Mutating a minibinder against the phosphatase SSU72

The target is SSU72 from Microsporidia, a phosphatase that acts on the C-terminal domain of RNA polymerase II. The binding site is an exposed strand flanked by helices.

Target sequence: MRLAVSCAMNQNRSMQAHDLLMKKGIAVKSFGTNSVIRLPGETADAANVYEFGTTYKEIHEDLCRKNEEYYRETGILYLLERNMRVKEKPENFFERSNEFDLVITCEEKVFTSIYEYYVGKKVGSGRFVMVNFDIKDTPSDAVTGALEILEFVEEVNRFEQEGLEYAVRMALERHFERRSSMLLFSVVSL

Starting binder sequence: REFTVEVIPPARGEMAVVELTRLTPTRWRAEVRQRGKPTIVFELEVDASSTPQQIGSLVVERVERQ

Predicted complex (target, then binder):
């Protein structure tokens, strides 16, 4: 199964899920959907902005030059160090040519952006499934969200041979039994 | 092709799947499916800024009132 996980900037939520899934031996790619990467600065007016072509190492080096103590204390340097262990750079979903069977998103805005991108495409001959896990963009919620995604993906893998749509619907039913959060999903036919 | 998504509300009894179809920016069709119950289909007007999760919540509230 070709699996993608996407949040807005490919820094926190999608990377936490990517890291965990990889450690469990599940093949996965991760993405962001925003036009730029916008990280908090030392003041509200001084965001740190990067293009998706900028590596996690380059971002880390830039923040260290600006104020290593501050960005270490906020936790962002630790997050970037984790990201470097997972892959070289953040990737933009709309700039990739890879195809996926299951696309997991970390917020409704990301789900909607990707869904409308595919619906407008009108090319190809595949079916794929999208599922949204509404995950707050904080370190602790990213960890909890990654565990929920892992549980869901493990259920999908359990039934995969019976067809992806069936496997996802079984996993959605078991998620309903375990959790109290709302899920969006769509079976997309191209 | 219309914007069509399915919503699973939080666990508060029997599982329901809500299929939402955007007909216009302010008019949506909802189809509610629950095991052992007749399918309910209706249309609703929403603010153009309403998200599928917000619309799904409104649909669930309407169905639960009945």
């Amino acid at each position: 199964m070709r699996l993608a996980v996407s949040c807005a900037m490919n820094q926190n939520r999608s990377m936490q899920a990517h890291d965990l899934l990889m450690k469990k031996g599940i093949a996965v790619k991760s993405f962001g959907t925003n036009s730029v990467i916008r990280l908090p600065g030392e003041t509200a007016d001084a965001a740190n902005v990067y293009e998706f072509g900028t590596t996690y190492k380059e971002i880390h080096e830039d923040l260290c030059r600006k104020n290593e103590e501050y960005y270490r204390e906020t936790g962002i340097l630790y997050l970037l160090e984790r990201n470097m262990r997972v892959k070289e750079k953040p990737e933009n979903f709309f700039e990739r040519s890879n195809e996926f069977d299951l696309v997991i998103t970390c917020e409704e805005k990301v789900f909607t952006s990707i869904y409308e991108y595919y619906v407008g495409k009108k090319v190809g001959s595949g079916r794929f499934v999208m599922v949204n896990f509404d995950i707050k963009d904080t370190p602790s919620d990213a960890v909890t969200g990654a565990l929920e995604i892992l549980e869901f993906v493990e259920e999908v893998n359990r039934f995969e041979q019976e067809g992806l749509e069936y496997a996802v619907r079984m996993a959605l039913e078991r998620h309903f039994e375990r959790r109290s959060s709302m899920l969006l999903f769509s079976v997309v036919s191209l | 092709r219309e914007f069509t998504v399915e919503v699973i509300p939080p666990a508060r009894g029997e599982m329901a799947v809500v299929e939402l179809t955007r007909l216009t920016p302010t008019r949506w069709r909802a189809e509610v499916r629950q095991r052992g119950k007749p399918t309910i289909v209706f249309e609703l007007e929403v603010d153009a800024s309403s998200t599928p999760q917000q619309i799904g919540s409104l649909v669930v509230e309407r169905v639960e009132r009945q």

The binder has 66 residues, so every higher residue number belongs to the target. Its first strand pairs with the target's strand through backbone hydrogen bonds from Glu6 to Phe185 and from Ile8 to Leu183. One target helix presents Glu108, Phe111, Thr112, Tyr115 and Glu116, and another presents Arg169, Leu172, Glu173 and Phe176.

All structures and binding outcomes here are computational estimates, and none has been measured. Each trial mutates the template, meaning the best design so far, and is compared with it.

Trial 1. What happens when binder Glu2 changes to Ile and Gly13 to Val?

Prediction: The variant ranks far worse, and the starting design remains the template. Both original residues lie in loops, where Glu2 grazes target Tyr115 and Gly13 grazes Phe176. The variant cannot be placed reliably on the target, and such light contacts do not explain the loss.

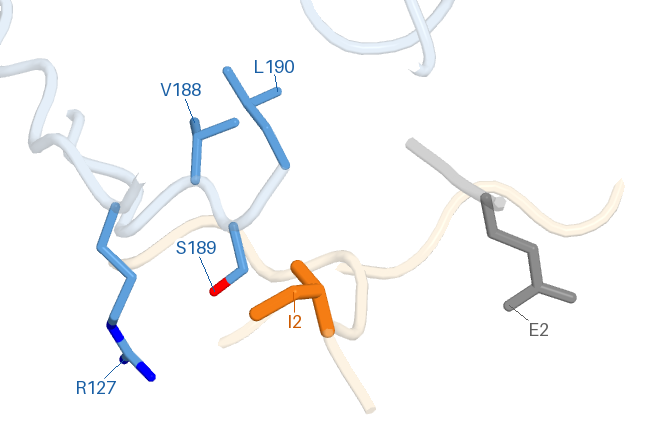
Glu2 to Ile, overlaid on the template's pose, with the old side chain gray, the new one orange, and target Arg127, Val188, Ser189 and Leu190 blue. Each close-up shows one of several predicted models, with close polar atoms joined by dashes; the description keeps to bonds found in a majority of the models.

Trial 2. How does Pro52 to Leu, in the binder's helix, fare?

Prediction: Predicted affinity rises sharply, and this becomes the template. Pro52 rests against target Glu108 and Leu184. Leucine keeps both contacts and adds a backbone hydrogen bond to Glu108, plausibly because it has the amide hydrogen that proline lacks. Elsewhere, binder Pro10 gains contact with Ser181, while Thr51 lets go of Glu108 and Gln53 stops packing against it.

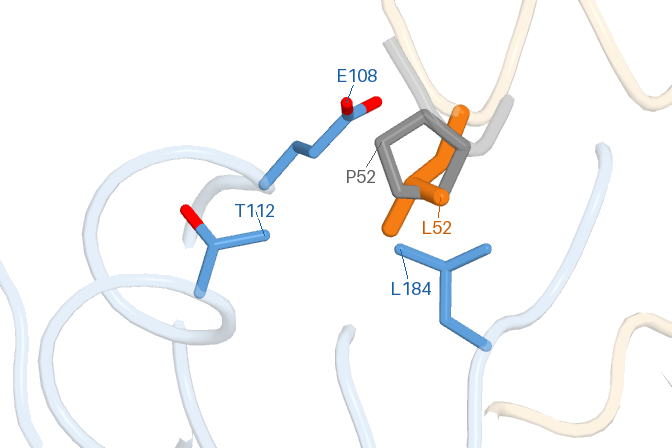
Pro52 to Leu beside target Glu108, Thr112 and Leu184.

Trial 3. What follows from mutating Phe3 to Met and Met15 to Arg?

Prediction: This is a much poorer predicted binder, so the template stands. Phe3, in a binder loop, lies against target Thr112, Tyr115 and Glu116, while Met15, on the second strand, meets Glu173 and Phe176. The variant has no dependable pose, and the two mutations' effects cannot be separated.

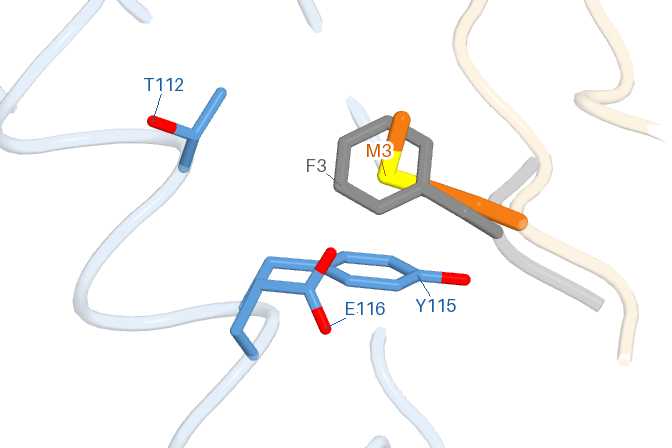
Phe3 to Met, overlaid on the template's pose, near target Thr112, Tyr115 and Glu116.

Trial 4. How does Thr4 to Val with Gln53 to Arg compare?

Prediction: The pair ranks far worse and is dropped. Thr4, on the binder's first strand, makes a backbone hydrogen bond to target Tyr115. Gln53, in the helix, makes one to Glu108, hydrogen bonds to Asp134 and touches Met182. The new complex is too uncertain to show which contacts survive.

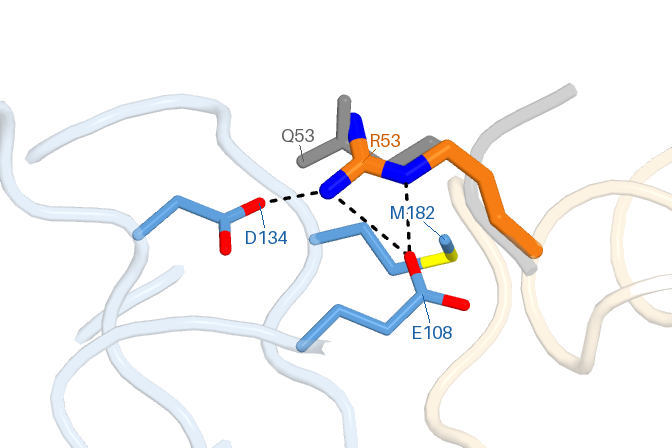
Gln53 to Arg with target Glu108, Asp134 and Met182.

Trial 5. What about Thr4 to Val with Met15 to Arg?

Prediction: By the model, this variant is far less likely to bind, and it is set aside. No credible pose shows what becomes of Thr4's bond to target Tyr115 or Met15's packing against Glu173 and Phe176. A charged group may suit that aromatic ring less than methionine does, but the pair cannot establish this.

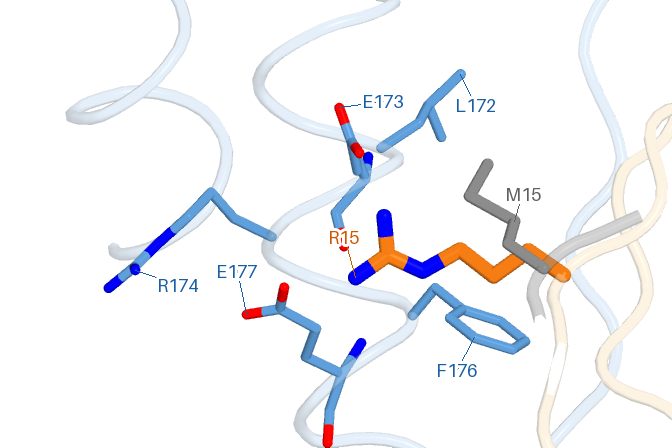
Met15 to Arg, overlaid on the template's pose, near target Leu172, Glu173 and Phe176.

Trial 6. Where do Pro10 to Ala and Met15 to Arg leave the design?

Prediction: Predicted affinity falls steeply, and neither mutation is kept. Pro10, on the binder's first strand, fits against the target loop of Ser180, Ser181 and Met182, and Met15 covers nearby Glu173 and Phe176. Two neighbouring patches change at once, and the variant's placement is uncertain.

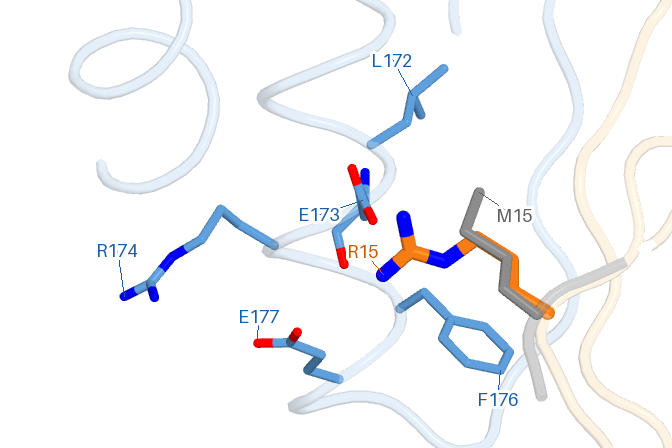
Met15 to Arg, superimposed on the template's pose, beside target Glu173, Phe176 and Glu177.

Trial 7. What does Gln53 to Arg do alone?

Prediction: It ranks far worse, so Gln53 stays. The glutamine's contacts with target Glu108, Asp134 and Met182 give way to an unreliable pose. Arginine might seem suited to two acidic neighbours, but a shorter, neutral amide may fit between them better. This mutation is enough to produce a loss like that in trial 4.

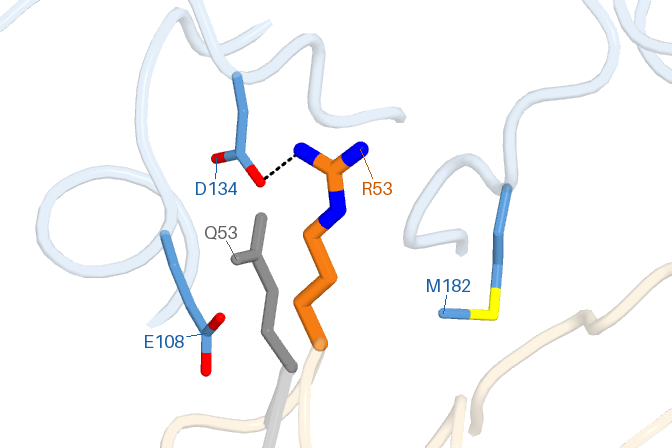
Gln53 to Arg among target Glu108, Asp134 and Met182.

Trial 8. What is the effect of Ile8 to Met with Pro10 to Asn?

Prediction: The result is a far poorer predicted binder and is discarded. Binder Ile8 pairs with the backbone of target Leu183 and leans on Leu172 and Phe176, while Pro10 meets Ser180 through Met182. Both replacements are more flexible and could loosen the first strand, though there is no trustworthy structure to check.

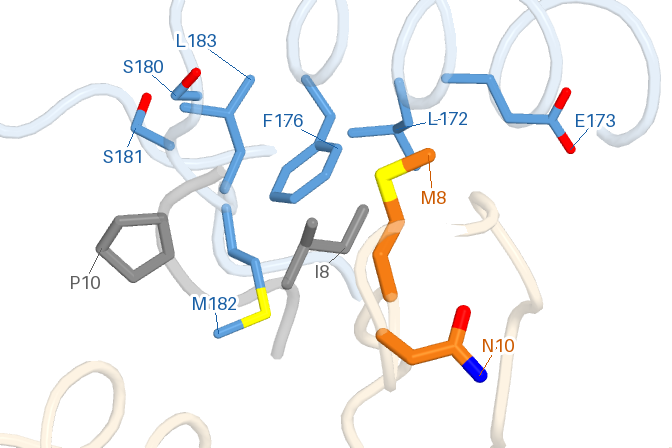
Ile8 to Met and Pro10 to Asn, with target Leu172, Phe176 and Ser180 through Leu183.

Trial 9. How does the binder respond to Val5 to Leu and Glu14 to Asp?

Prediction: It ranks far worse, leaving the template unchanged. Val5, on the first strand, sits against target Phe111, and Glu14, on the second, only brushes Phe176. The variant finds no convincing pose. Both mutations preserve chemical character, but both introduce residues less inclined to form strands, which may matter.

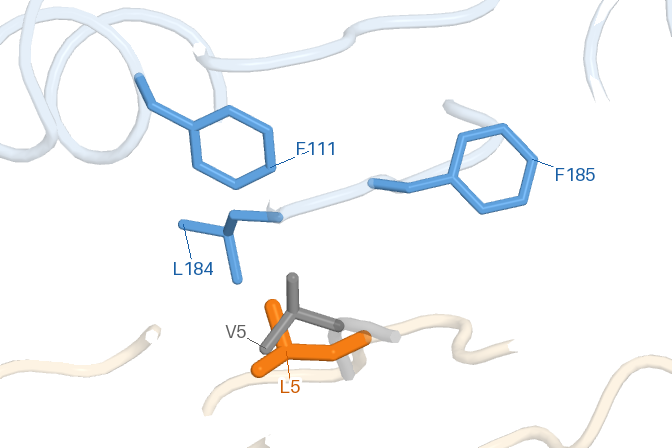
Val5 to Leu near target Phe111, Leu184 and Phe185.

Trial 10. What comes of Pro10 to Thr by itself?

Prediction: Predicted affinity drops heavily, and Pro10 is retained. Proline nestles against target Ser180, Ser181 and Met182, whereas the threonine variant cannot be positioned with confidence. The ring may supply both a nonpolar surface and a backbone shape suited to this loop.

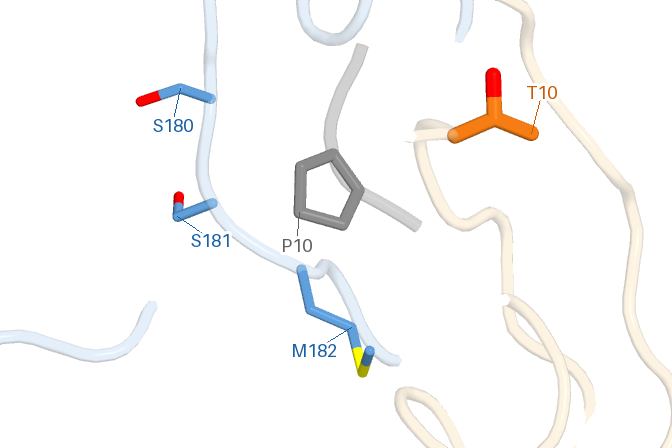
Pro10 to Thr, overlaid on the template's pose, beside target Ser180, Ser181 and Met182.

Trial 11. What happens with Phe3 to Met and Pro9 to Val?

Prediction: This is a better predicted binder and becomes the template, with Leu52 carried along. Met3 keeps target Tyr115 but gives up Phe3's contacts with Thr112 and Glu116. On the first strand, Val9 packs against Met182, where proline only skimmed Met182 and Phe176.

Elsewhere, binder Ile8 shifts its packing from Phe176 to Leu183, Pro10 trades Ser180 for Phe176, Leu52 reaches Phe111, and Glu2 loses a backbone hydrogen bond to Tyr115. Valine may make the strand more regular, but neither mutation can take the credit alone.

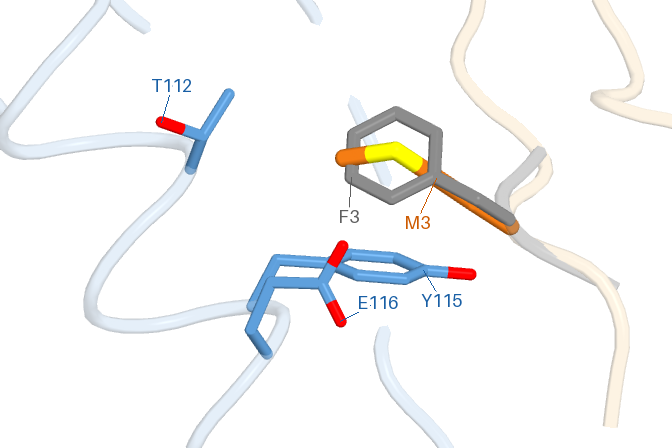
Phe3 to Met with target Thr112, Tyr115 and Glu116.

Trial 12. How does Met15 to Arg fare alone on this template?

Prediction: It ranks far worse, and Met15 stays. Arginine still lies against target Glu173 and Phe176. Binder Ile8 swaps its packing on Leu183 for Phe176 and Phe185, Val5 gains Leu184, and Gln53 loses a hydrogen bond to Glu108. The patch seems to prefer an uncharged side chain, which may also have contributed in trials 3, 5 and 6.

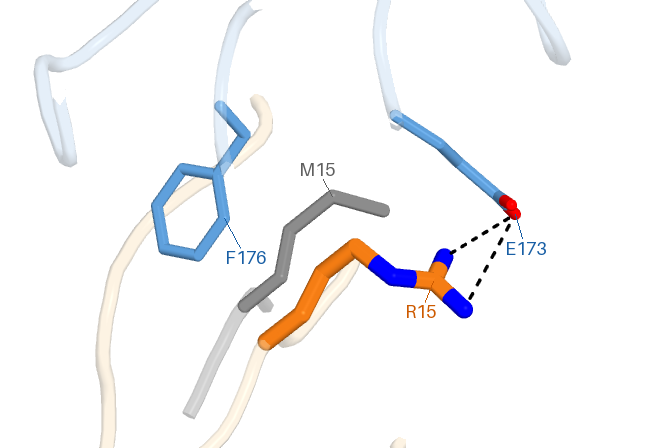
Met15 to Arg beside target Glu173 and Phe176.

Trial 13. What do Thr4 to Val and Gln53 to Arg do with Met3 and Val9 present?

Prediction: The model makes this variant less likely to bind, and it is not kept. Val4 retains the backbone hydrogen bond to target Tyr115 and adds one to Ser186. Arg53 keeps its Met182 contact and backbone bond to Glu108, but exchanges glutamine's other hydrogen bond to Glu108 for a salt bridge with Asp134.

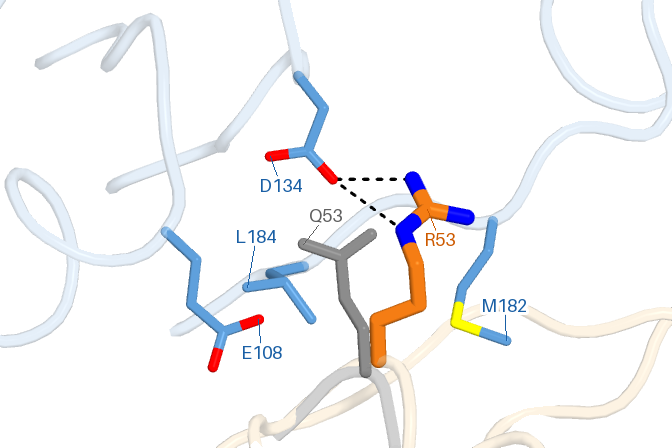
Gln53 to Arg near target Glu108, Asp134, Met182 and Leu184.

Trial 14. And what of Gln53 to Arg alone on this template?

Prediction: Predicted affinity falls, so the template holds. Arg53 again forms the salt bridge with target Asp134 in place of a hydrogen bond to Glu108. Binder Leu52 loses Thr112, although Val5 and Ile8 gain packing. The charge pair may not repay the cost of confining a long side chain and stripping away its water.

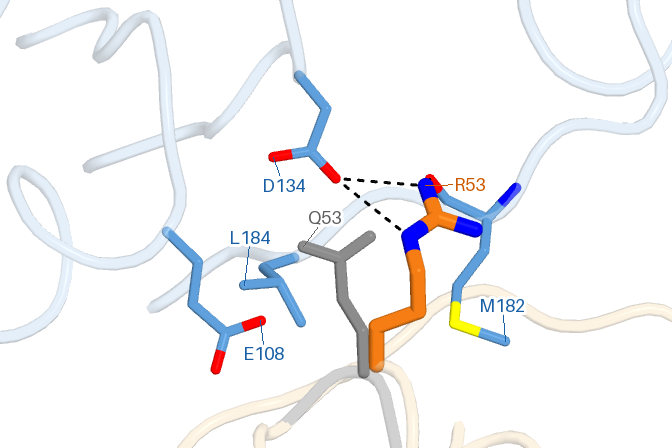
Gln53 to Arg with target Glu108, Asp134, Met182 and Leu184.

Trial 15. Where does Val9 to Leu rank?

Prediction: It ranks worse, and Val9 remains. Valine sits against target Met182, while the larger leucine only grazes Met182 and Phe176. Binder Ile8 moves its packing from Leu183 to Phe176, and Leu52 loses Phe111 and Thr112. Valine branches close to the backbone, which may hold the strand in a more suitable shape.

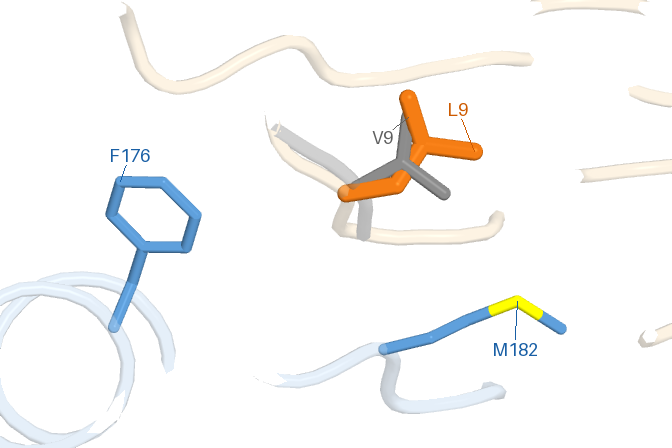
Val9 to Leu beside target Phe176 and Met182.

Trial 16. What results from Met3 to Leu?

Prediction: The variant is a much poorer predicted binder, so Met3 is kept. Leucine preserves the contact with target Tyr115 and adds Thr112. However, binder Ile8 loses both its backbone hydrogen bond and its packing with Leu183 while gaining Phe185, and Leu52 loses Phe111. The branched side chain may shift the binder enough to weaken the strand pairing.

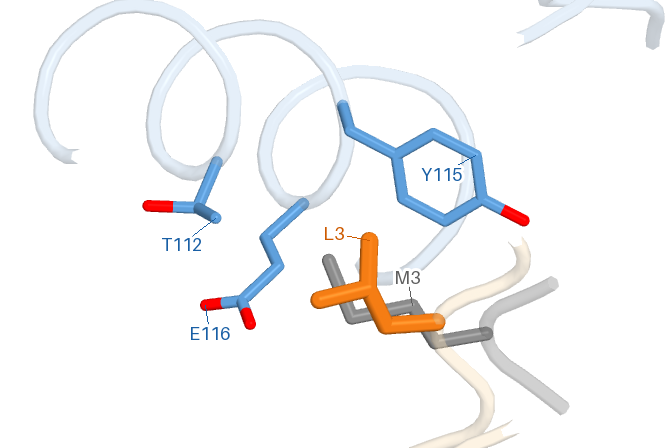
Met3 to Leu near target Thr112, Tyr115 and Glu116.

Trial 17. How do Met15 to Arg and Gln53 to Arg behave together?

Prediction: They rank far worse, and both are dropped. Arg15 keeps methionine's contacts and adds a salt bridge to target Glu173. Arg53 bridges to Asp134 but loses Met182 and one hydrogen bond to Glu108. Packing also disappears between Ile8 and Leu183 and between Leu52 and Thr112. Matching the target's charges apparently does not make up for the altered fit.

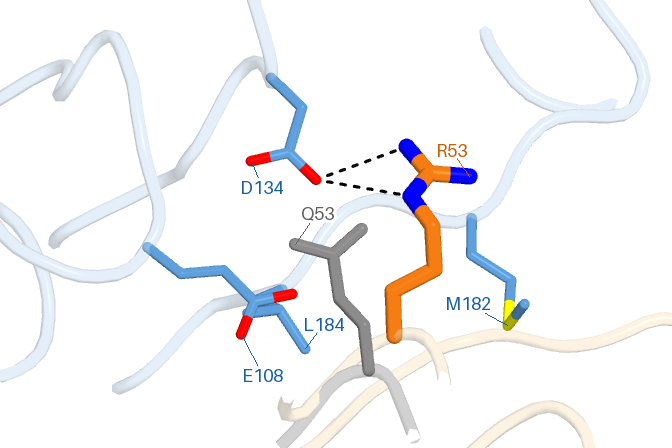
Gln53 to Arg among target Glu108, Asp134, Met182 and Leu184.

Trial 18. What is the effect of Ile8 to Val?

Prediction: Predicted affinity is about the same, and the template keeps Ile8. Valine retains the contact with target Leu172 and the backbone bond to Leu183, while packing against Phe176 and Phe185 instead of Leu183. Binder Val17 also gains Phe185. Either strand-favoring, nonpolar residue seems to serve here.

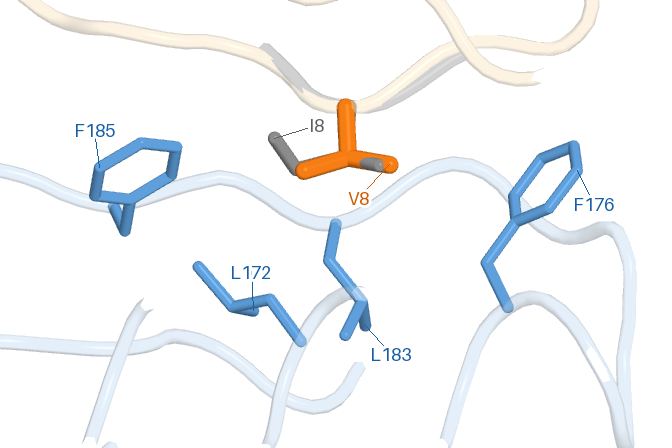
Ile8 to Val with target Leu172, Phe176, Leu183 and Phe185.

The best design overall comes from trial 11 and carries Phe3 to Met, Pro9 to Val and Pro52 to Leu. It ranks far better than the start, and its interface is predicted with confidence.

Final binder sequence: REMTVEVIVPARGEMAVVELTRLTPTRWRAEVRQRGKPTIVFELEVDASSTLQQIGSLVVERVERQ

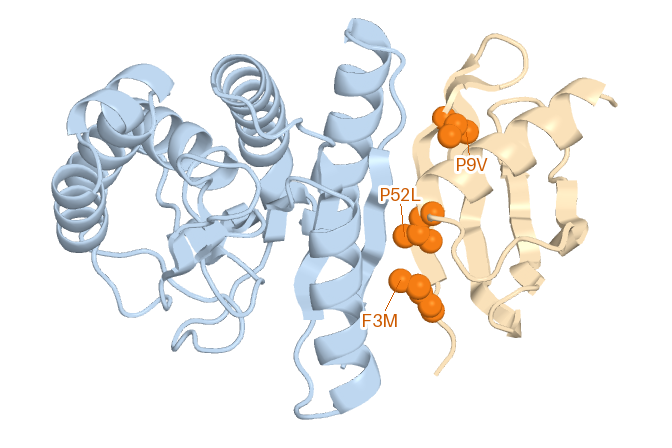
The whole final complex, with the target pale blue, the binder pale orange, and binder Met3, Val9 and Leu52 as orange spheres.

For this target, the predictions favor a binder strand that pairs with Leu183 and Phe185 through positions 8 and 6. Its nonpolar side chains are compact: Val5 against Phe111, Val7 against Met182 and Leu184, Ile or Val at position 8 against Leu172, Val9 against Met182, and Pro10 against Phe176. Salt bridges from binder Glu6 to Arg169 and Arg22 to Glu116 appear in both the starting and final models, though no trial tests them.

Around that strand, the clearest predicted gain comes from Leu52, which makes a backbone hydrogen bond to target Glu108 and, in the final design, also covers Phe111, Thr112 and Leu184. The predictions favor neutral Gln53 beside it, flexible Met3 against Tyr115, and Met15 against Glu173 and Phe176. They disfavor leucine at binder positions 3 and 9, threonine in place of Pro10, and arginine at 15 or 53, even where it forms a salt bridge.